# Side-chain swaps in a nanobody against a DUF6673 family protein

The target is a DUF6673 family protein from Clostridium botulinum: MLINNVEIEDLDLLDADVAERYQGALEKMEKAEKIETTNLSEIIRHECGKVFDFLNEVFGEGTDKKIFGNKTNYGECENAFKQLIDYANKEVKNITKKFK

The starting nanobody, numbered sequentially along its chain: QVKLQESGGGLVQPGGSLRLSCASSVPVWDLKRMGWYRQAPGKQRELVAGISRYGLIKYADSVKGRFTISRDDAKNTVFLQMNSLTTEDTAVYYCNALDSGIHTEVDYWGQGTQVTVSS

Modelled complex:
Amino acid sequence: MLINNVEIEDLDLLDADVAERYQGALEKMEKAEKIETTNLSEIIRHECGKVFDFLNEVFGEGTDKKIFGNKTNYGECENAFKQLIDYANKEVKNITKKFK
Amino acid sequence: QVKLQESGGGLVQPGGSLRLSCASSVPVWDLKRMGWYRQAPGKQRELVAGISRYGLIKYADSVKGRFTISRDDAKNTVFLQMNSLTTEDTAVYYCNALDSGIHTEVDYWGQGTQVTVSS
Repeated sequence: MLINNVEIEDLDLLDADVAERYQGALEKMEKAEKIETTNLSEIIRHECGKVFDFLNEVFGEGTDKKIFGNKTNYGECENAFKQLIDYANKEVKNITKKFK
Repeated sequence: QVKLQESGGGLVQPGGSLRLSCASSVPVWDLKRMGWYRQAPGKQRELVAGISRYGLIKYADSVKGRFTISRDDAKNTVFLQMNSLTTEDTAVYYCNALDSGIHTEVDYWGQGTQVTVSS
């Protein structure tokens, strides 16, 4: 699949272990606390760090470097994460149609 | 700032179905979560179902297996499919959205749509 024009391995949500890892990573992202600072650089690093950790947990160590290189850009991180979630939600819809 | 418009309420017989819709004035991806609450006369407002921007879903125990929340990002809309309705489901149903800024979280509410389950 393409994320920010970088090719990464497809997310096989038909595999129970992949689906469990994906779900667990989402729950960690949703439970993450907001950082208590007004420093913009610290906020950006914190928010991007959550995306880095998510990608590395789901796809393996170094996935964040593969997609973003050495950049810590809030817009690029949010776009990458949205592209992945949109892909995953589309796949879940296709899978769940089979169980109606 | 965020406007929510409910539709789909009405009168239905016990055992019937209704589908509620909530249109958002902003992309639903920009909202941390959306959901449905309900309030029966003389009772407190209670959570019915919620869905996060990431697709994580939560239901009240009283509606599990009968109600289904979903969202359509292209339509900026969240839906509540209500099946096997009983008179105990009679309430005003409110759409809720949680908008999450860097240091702030703000709840937005629709005006509500009446659901009446009666013979």

All structures here, and all verdicts on whether a swap strengthens, weakens or preserves binding, are computed rather than measured.

## H103Y and V106T

Problem: If we introduce H103Y and V106T in CDR3, should we expect the binder to improve?

Solution: Yes, improvement is expected, and this variant becomes the working design. The starting nanobody has no reliable placement, whereas Tyr103 now rests against target Thr38 and Ile43. Thr106 makes no lasting contact, so the larger, less polar ring at 103 is the likelier cause, though the swaps are not separated.

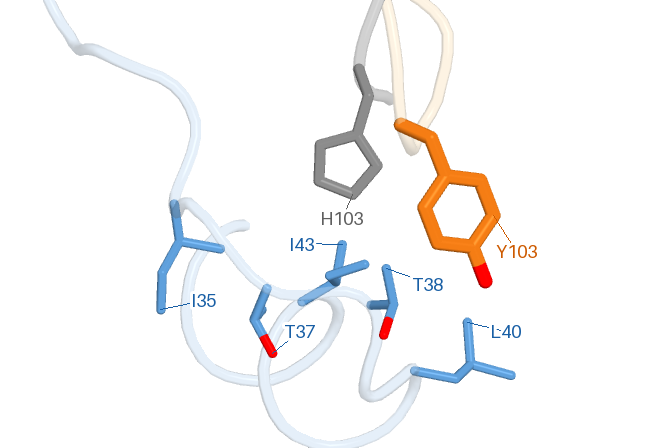
H103Y near target Thr38, Leu40 and Ile43, with the old side chain gray, the new one orange and target residues blue. Only one of the repeated predictions is pictured each time, with dashes for its possible hydrogen bonds; only those that persist from model to model count as bonds in the text.

## S52A

Problem: If S52A goes into CDR2, is the complex more or less stable?

Solution: Less stable, by prediction. Ser52 hydrogen-bonds to target Glu30, and with alanine the binder cannot be placed reliably. Losing the hydroxyl probably deprives that carboxylate of a useful polar partner, so Ser52 stays.

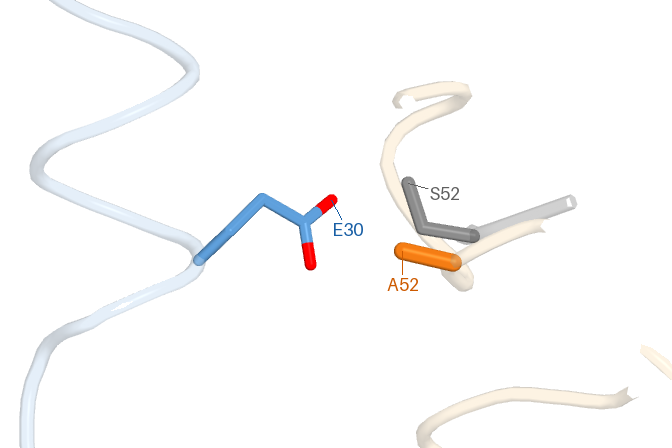
S52A beside target Glu30.

## Y103E

Problem: Does Y103E in CDR3 improve affinity for the target?

Solution: No, predicted affinity drops. Tyr103 lies against target Thr38 and Ile43, while the glutamate variant finds no convincing binding mode. A charged group seems a poor substitute for a ring on this largely nonpolar patch.

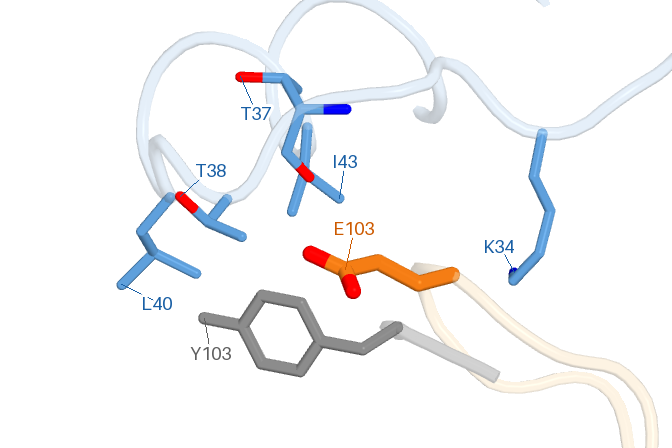
Y103E laid onto the earlier design's pose, near target Thr38, Leu40 and Ile43.

## R53E and Y54F

Problem: Should R53E with Y54F, both in CDR2, be considered a gain-of-binding variant?

Solution: No, it is predicted to lose binding heavily. Arg53 forms a salt bridge with target Glu78, and Tyr54 sits against target Met29, Glu30 and Phe81; the variant has no dependable placement. Charge reversal plausibly turns attraction into repulsion, but the missing tyrosine hydroxyl may also matter.

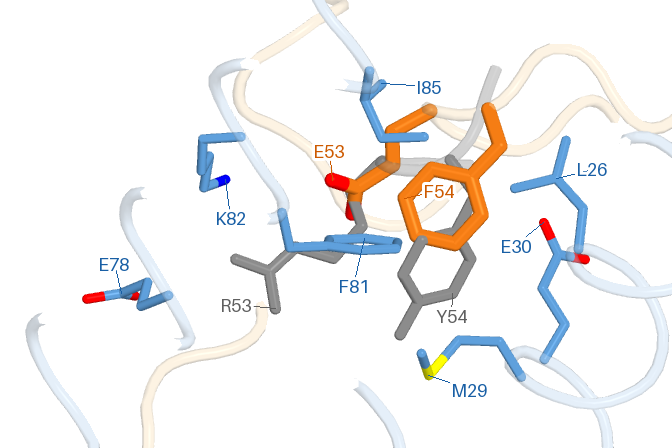
R53E and Y54F with target Met29, Glu30, Glu78 and Phe81.

## K32G and Y54R

Problem: Should we expect improvement from K32G in CDR1 together with Y54R in CDR2?

Solution: No, expect a steep decline. Binder Lys32 only grazes target Glu30 and Ala32, while Tyr54 leans on target Met29, Glu30 and Phe81. After the swaps, the binding arrangement is uncertain. Arginine may bring charge into an oily site, and glycine may loosen CDR1.

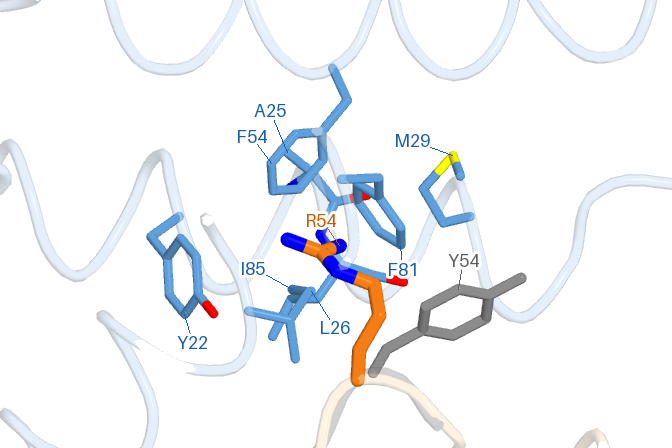
Y54R laid onto the earlier design's pose, near target Leu26, Met29 and Phe81.

## V28L

Problem: With V28L in CDR1, is the complex more or less stable?

Solution: More stable in the prediction, so Leu28 joins the working design. Neither valine nor leucine holds a contact with the target. Elsewhere, binder Lys32 gains a hydrogen bond to the backbone of target Ala32, and binder Ile102 settles against target Tyr74. The benefit appears indirect, perhaps through a shift in how the loops sit.

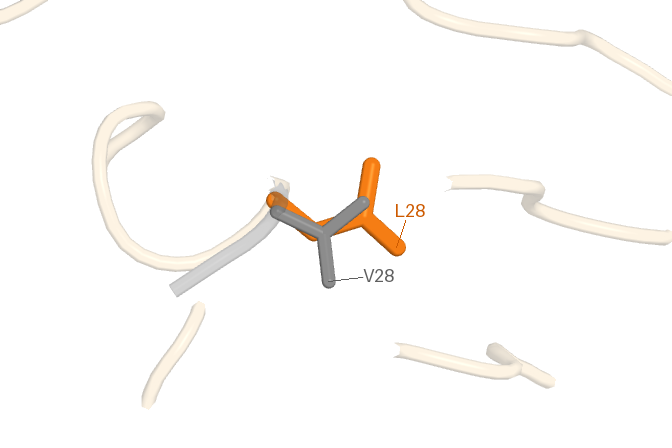
V28L, with no target residue close enough to draw.

## Y54I

Problem: Can Y54I in CDR2 improve the binder's affinity?

Solution: No, computed affinity drops sharply. Tyrosine covers target Met29, Glu30 and Phe81, but isoleucine leaves the binder without a clear docking position. Hydrophobicity alone seems insufficient here: a short, branched chain lacks the reach, flat face and hydroxyl of tyrosine.

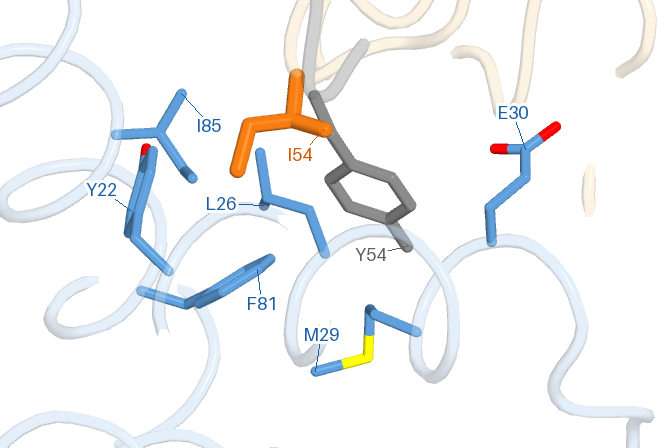
Y54I laid onto the earlier design's pose, near target Met29, Glu30 and Phe81.

## R53K

Problem: Does R53K in CDR2 count as a gain-of-binding variant?

Solution: No, it is predicted to lose binding. The salt bridge from Arg53 to target Glu78 gives way to faint contact with target Glu78 and Ile85. Since lysine keeps the positive charge, arginine's longer reach and forked hydrogen-bonding tip probably make the difference.

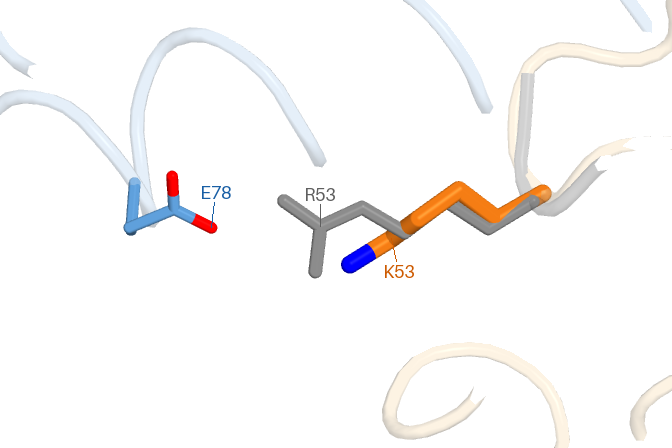
R53K beside target Glu78.

## S52R and I102E

Problem: If we introduce S52R in CDR2 and I102E in CDR3, should the binder improve?

Solution: No, expect a large decline. Ser52 now only brushes target Glu30, and Ile102 nestles against target Leu40 and Tyr74; the variant cannot be positioned with confidence. Arginine may be too bulky, glutamate may be too costly to bury, or both.

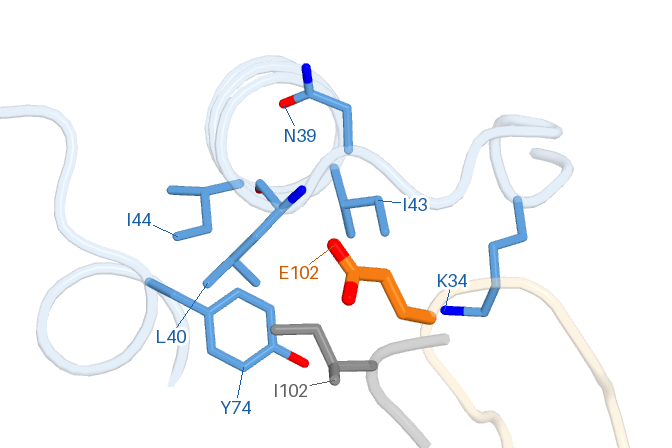
I102E laid onto the earlier design's pose, near target Leu40, Ile43 and Tyr74.

## W29E and R53Y

Problem: If W29E goes into CDR1 and R53Y into CDR2, is the complex more or less stable?

Solution: Less stable, as modelled. Trp29 spreads over target Phe81, Lys82 and Ile85, whereas Glu29 just reaches Lys82. Tyr53 trades the salt bridge with target Glu78 for contact with target Lys82 and a hydrogen bond to target Asp86.

Binder Lys32 also loses its bond to the target backbone, while binder Asp73 escapes the like charge of target Asp86. The gains apparently fail to repay the losses.

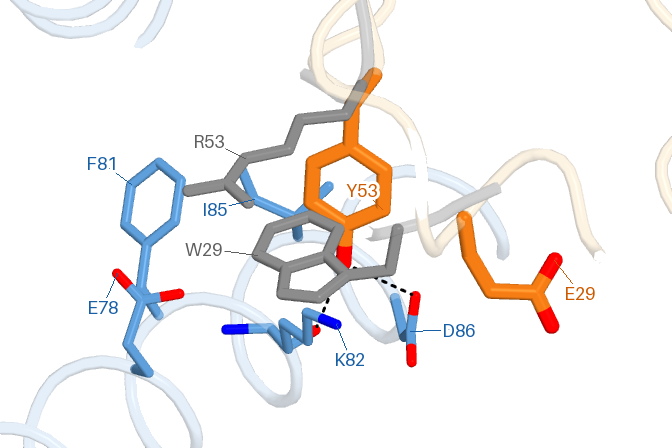
W29E and R53Y with target Glu78, Phe81, Lys82, Ile85 and Asp86.

## S52N and S100P

Problem: Do S52N in CDR2 and S100P in CDR3 improve affinity?

Solution: No, predicted affinity is about steady, and the working design is unchanged. Asn52 skims target Glu30 as serine does, and position 100 goes from light contact with target Lys34 to a backbone hydrogen bond.

Binder Trp29 gains a hydrogen bond to target Glu78, and Tyr54 reaches target Ile85. However, binder Lys32 loses its bond to target Ala32, and Leu56 leaves target Glu27. These changes may roughly cancel.

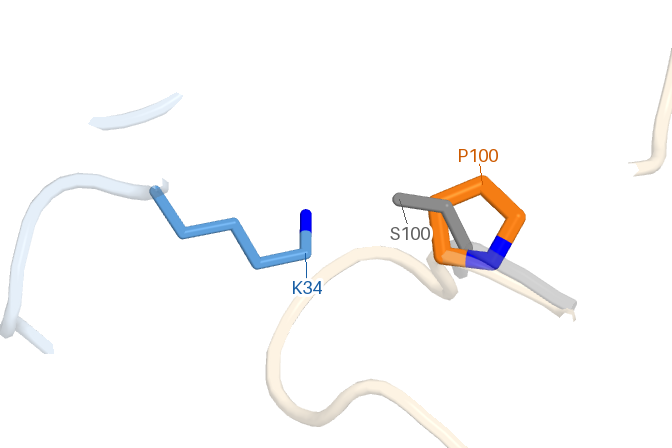
S100P beside target Lys34.

## D99L and S100T

Problem: Should D99L with S100T, both in CDR3, be considered a gain-of-binding variant?

Solution: Yes, it is predicted to gain binding, and both swaps are carried forward. Position 99 has no persistent target contact before or after, and Thr100, like serine, only grazes target Lys34. Binder Tyr103 gains contact with target Leu40. That hints at a reshaped loop, but the contacts do not reveal which swap helps.

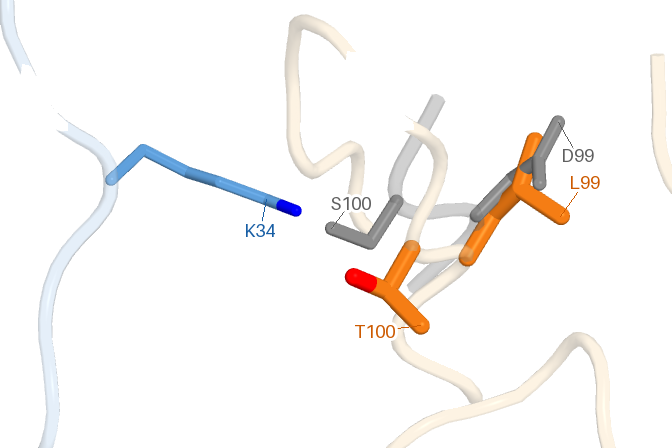
D99L and S100T with target Lys34.

## I102D

Problem: If we introduce I102D in CDR3, should we expect a better binder?

Solution: No, expect a severe decline. Ile102 presses against target Tyr74, while aspartate keeps no stable contact. The binder also loses hydrogen bonds from Lys32 and Gly101 to target Ala32 and Lys34, and Tyr103 slips off target Leu40, although Ser52 regains its bond to target Glu30. A short, charged side chain probably cannot hold CDR3 on this hydrophobic surface.

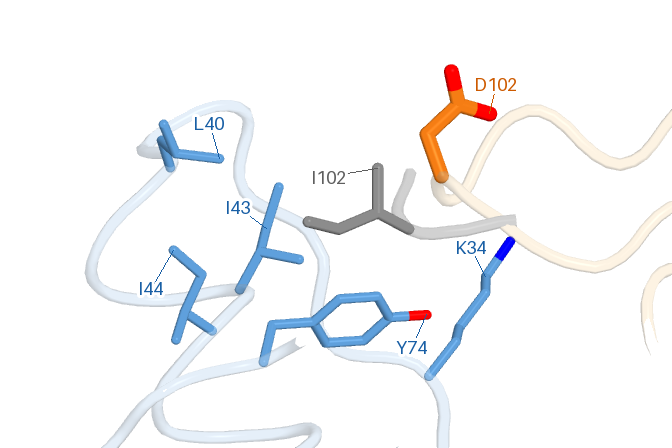
I102D near target Leu40, Ile43 and Tyr74.

## Y103N

Problem: Does Y103N in CDR3 leave the complex more or less stable?

Solution: Far less stable, by prediction. Tyr103 meets target Leu40 and Ile43; asparagine keeps only Ile43 and adds a hydrogen bond to the backbone of target Ile35. Binder Lys32 and Gly101 both lose their hydrogen bonds to the target. The new polar bond seems poor compensation for a broad aromatic surface.

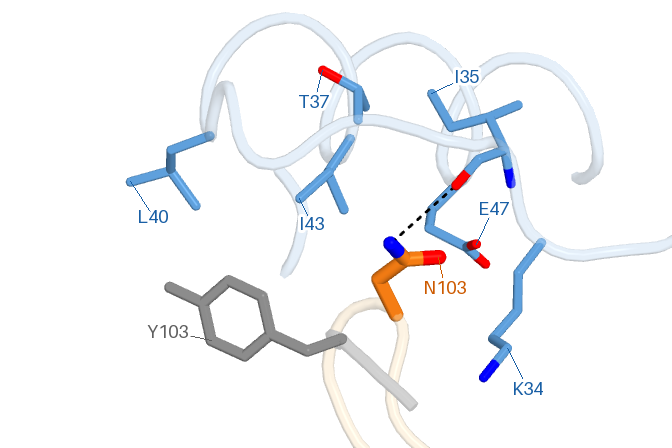
Y103N near target Ile35, Leu40 and Ile43.

## L56D and T100I

Problem: Is affinity improved by L56D in CDR2 with T100I in CDR3?

Solution: No, modelled affinity falls greatly. Leu56 lies along target Leu26, Glu27 and Glu30, and Thr100 brushes target Lys34; the variant has no trustworthy placement. Aspartate facing those glutamates is the likely problem, though this pair does not isolate it.

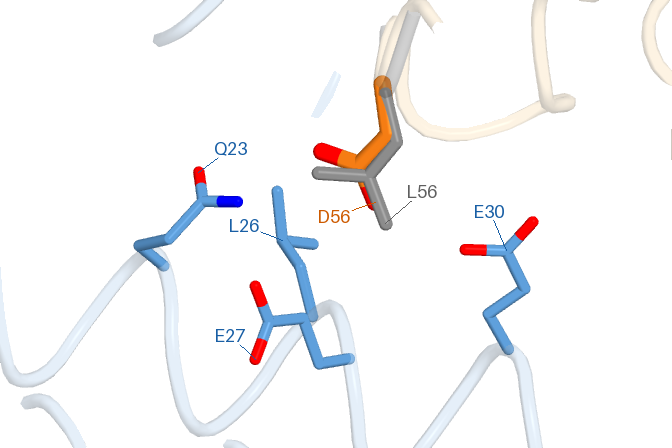
L56D laid onto the earlier design's pose, near target Leu26, Glu27 and Glu30.

## I102W and E105D

Problem: Is I102W with E105D, both in CDR3, a gain-of-binding variant?

Solution: No, a large loss of binding is predicted. Where Ile102 meets target Tyr74, tryptophan also reaches target Leu40, Ile43 and Ile44. Glu105 rests against target Lys34, and Asp105 makes a salt bridge with it. Binder Thr100 gains a hydrogen bond to that lysine, and Tyr103 shifts from target Leu40 to Thr38.

These richer contacts do not explain the result. Tryptophan might strain the loop, but that is conjecture.

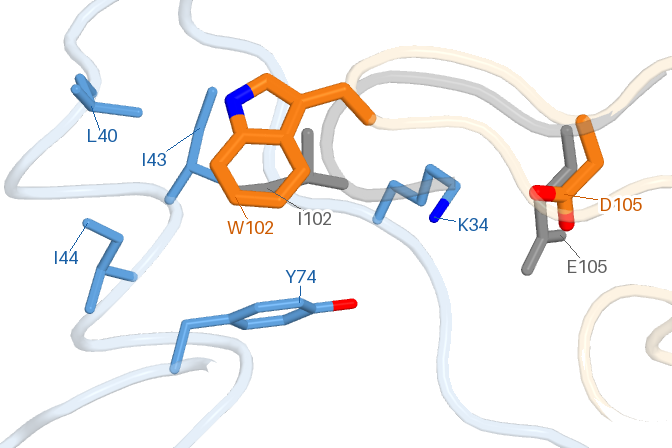
I102W and E105D with target Lys34, Leu40, Ile43, Ile44 and Tyr74.

## G101M and I102P

Problem: If we introduce G101M and I102P in CDR3, should we expect improvement?

Solution: No, expect a steep decline. Met101 preserves glycine's backbone hydrogen bond to target Lys34, but Pro102 only skims target Lys34, Ile43 and Tyr74, where isoleucine sits firmly on Tyr74. Binder Trp29 gains a hydrogen bond to target Glu78, while Lys32 loses its bond to target Ala32. Proline's short reach may be responsible, and either swap could restrict the loop's shape.

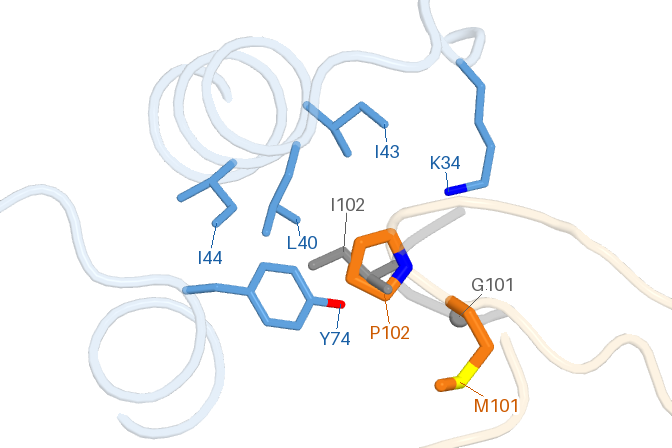
G101M and I102P with target Lys34, Ile43 and Tyr74.

## W29F and Y103A

Problem: With W29F in CDR1 and Y103A in CDR3, is the complex more or less stable?

Solution: Much less stable, as computed. Trp29 covers target Phe81, Lys82 and Ile85, and Tyr103 covers target Leu40 and Ile43. With both made smaller, no clear binding mode emerges. Lost nonpolar surface is a plausible cause, but whether phenylalanine alone would serve at 29 remains open.

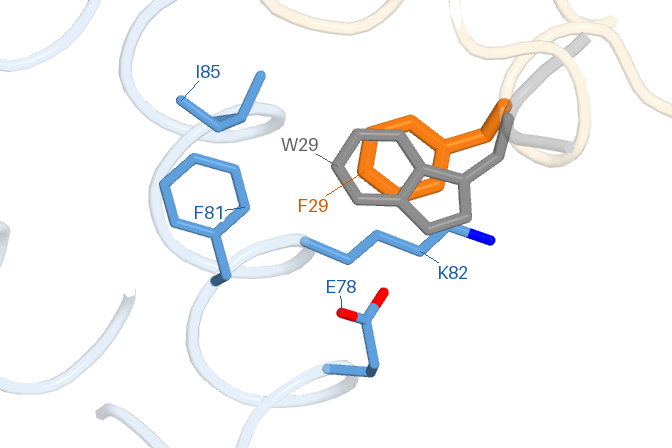
W29F near target Glu78, Phe81, Lys82 and Ile85.

## G55Y and T100I

Problem: Do G55Y in CDR2 and T100I in CDR3 improve affinity?

Solution: Yes, predicted affinity improves, and both swaps enter the working design. Gly55 has no lasting contact, whereas Tyr55 lies against target Ile85 and Asn89 and hydrogen-bonds to the latter. Position 100 exchanges a light touch on target Lys34 for one on target Tyr74.

Binder Trp29 gains a hydrogen bond to target Glu78, Tyr54 reaches target Ile85, and Tyr103 moves from target Leu40 to Thr38. Tyr55 probably helps by covering unused surface, though Ile100 may contribute.

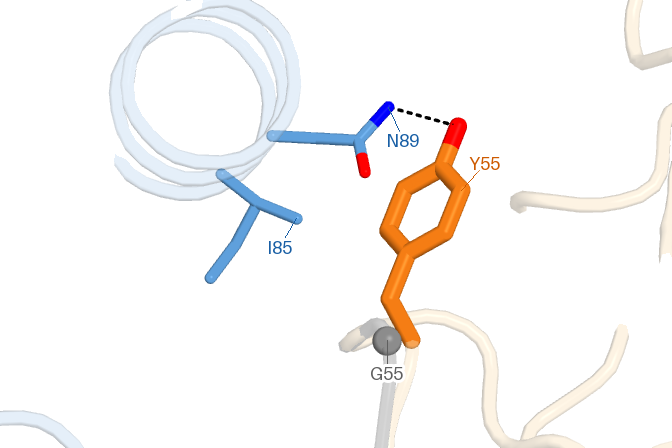
G55Y beside target Ile85 and Asn89.

## The design with V28L, G55Y, D99L, S100I, H103Y and V106T

The best design overall, predicted to bind far better than the start and with a confidently modelled interface, is: QVKLQESGGGLVQPGGSLRLSCASSVPLWDLKRMGWYRQAPGKQRELVAGISRYYLIKYADSVKGRFTISRDDAKNTVFLQMNSLTTEDTAVYYCNALLIGIYTETDYWGQGTQVTVSS

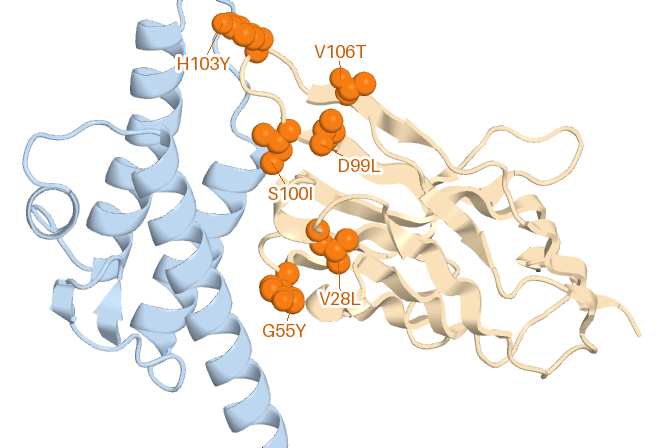
The whole final complex, with the target pale blue, the binder pale orange and the side chains that differ from the start as orange spheres.

## What this target wants from a binder

The predictions favor aromatic side chains against the target's helices. Binder Trp29, Tyr54 and Tyr55 together cover the surface around target Met29, Phe81, Ile85 and Asn89. Beside them, the favored residues are arginine at 53 for the salt bridge to target Glu78, leucine at 56 along target Leu26, and a small polar residue at 52 near target Glu30.

In CDR3, they favor a medium-sized hydrophobic residue, isoleucine, at 102 and tyrosine at 103, facing target Thr38, Leu40, Ile43 and Tyr74. Hydrogen bonds from binder Lys32 and the Gly101 backbone to the target's Ala32 and Lys34 appear worth preserving. Positions with little direct contact, such as binder 28, can also help.

The predictions disfavor acidic residues at 102 and 103, and probably at 56, as well as giving up the rings at 54 and 103 or replacing Arg53, even with lysine. They also caution against trusting extra contacts alone, since the variant with Trp102 and Asp105 touches more of the target yet is predicted to bind far worse.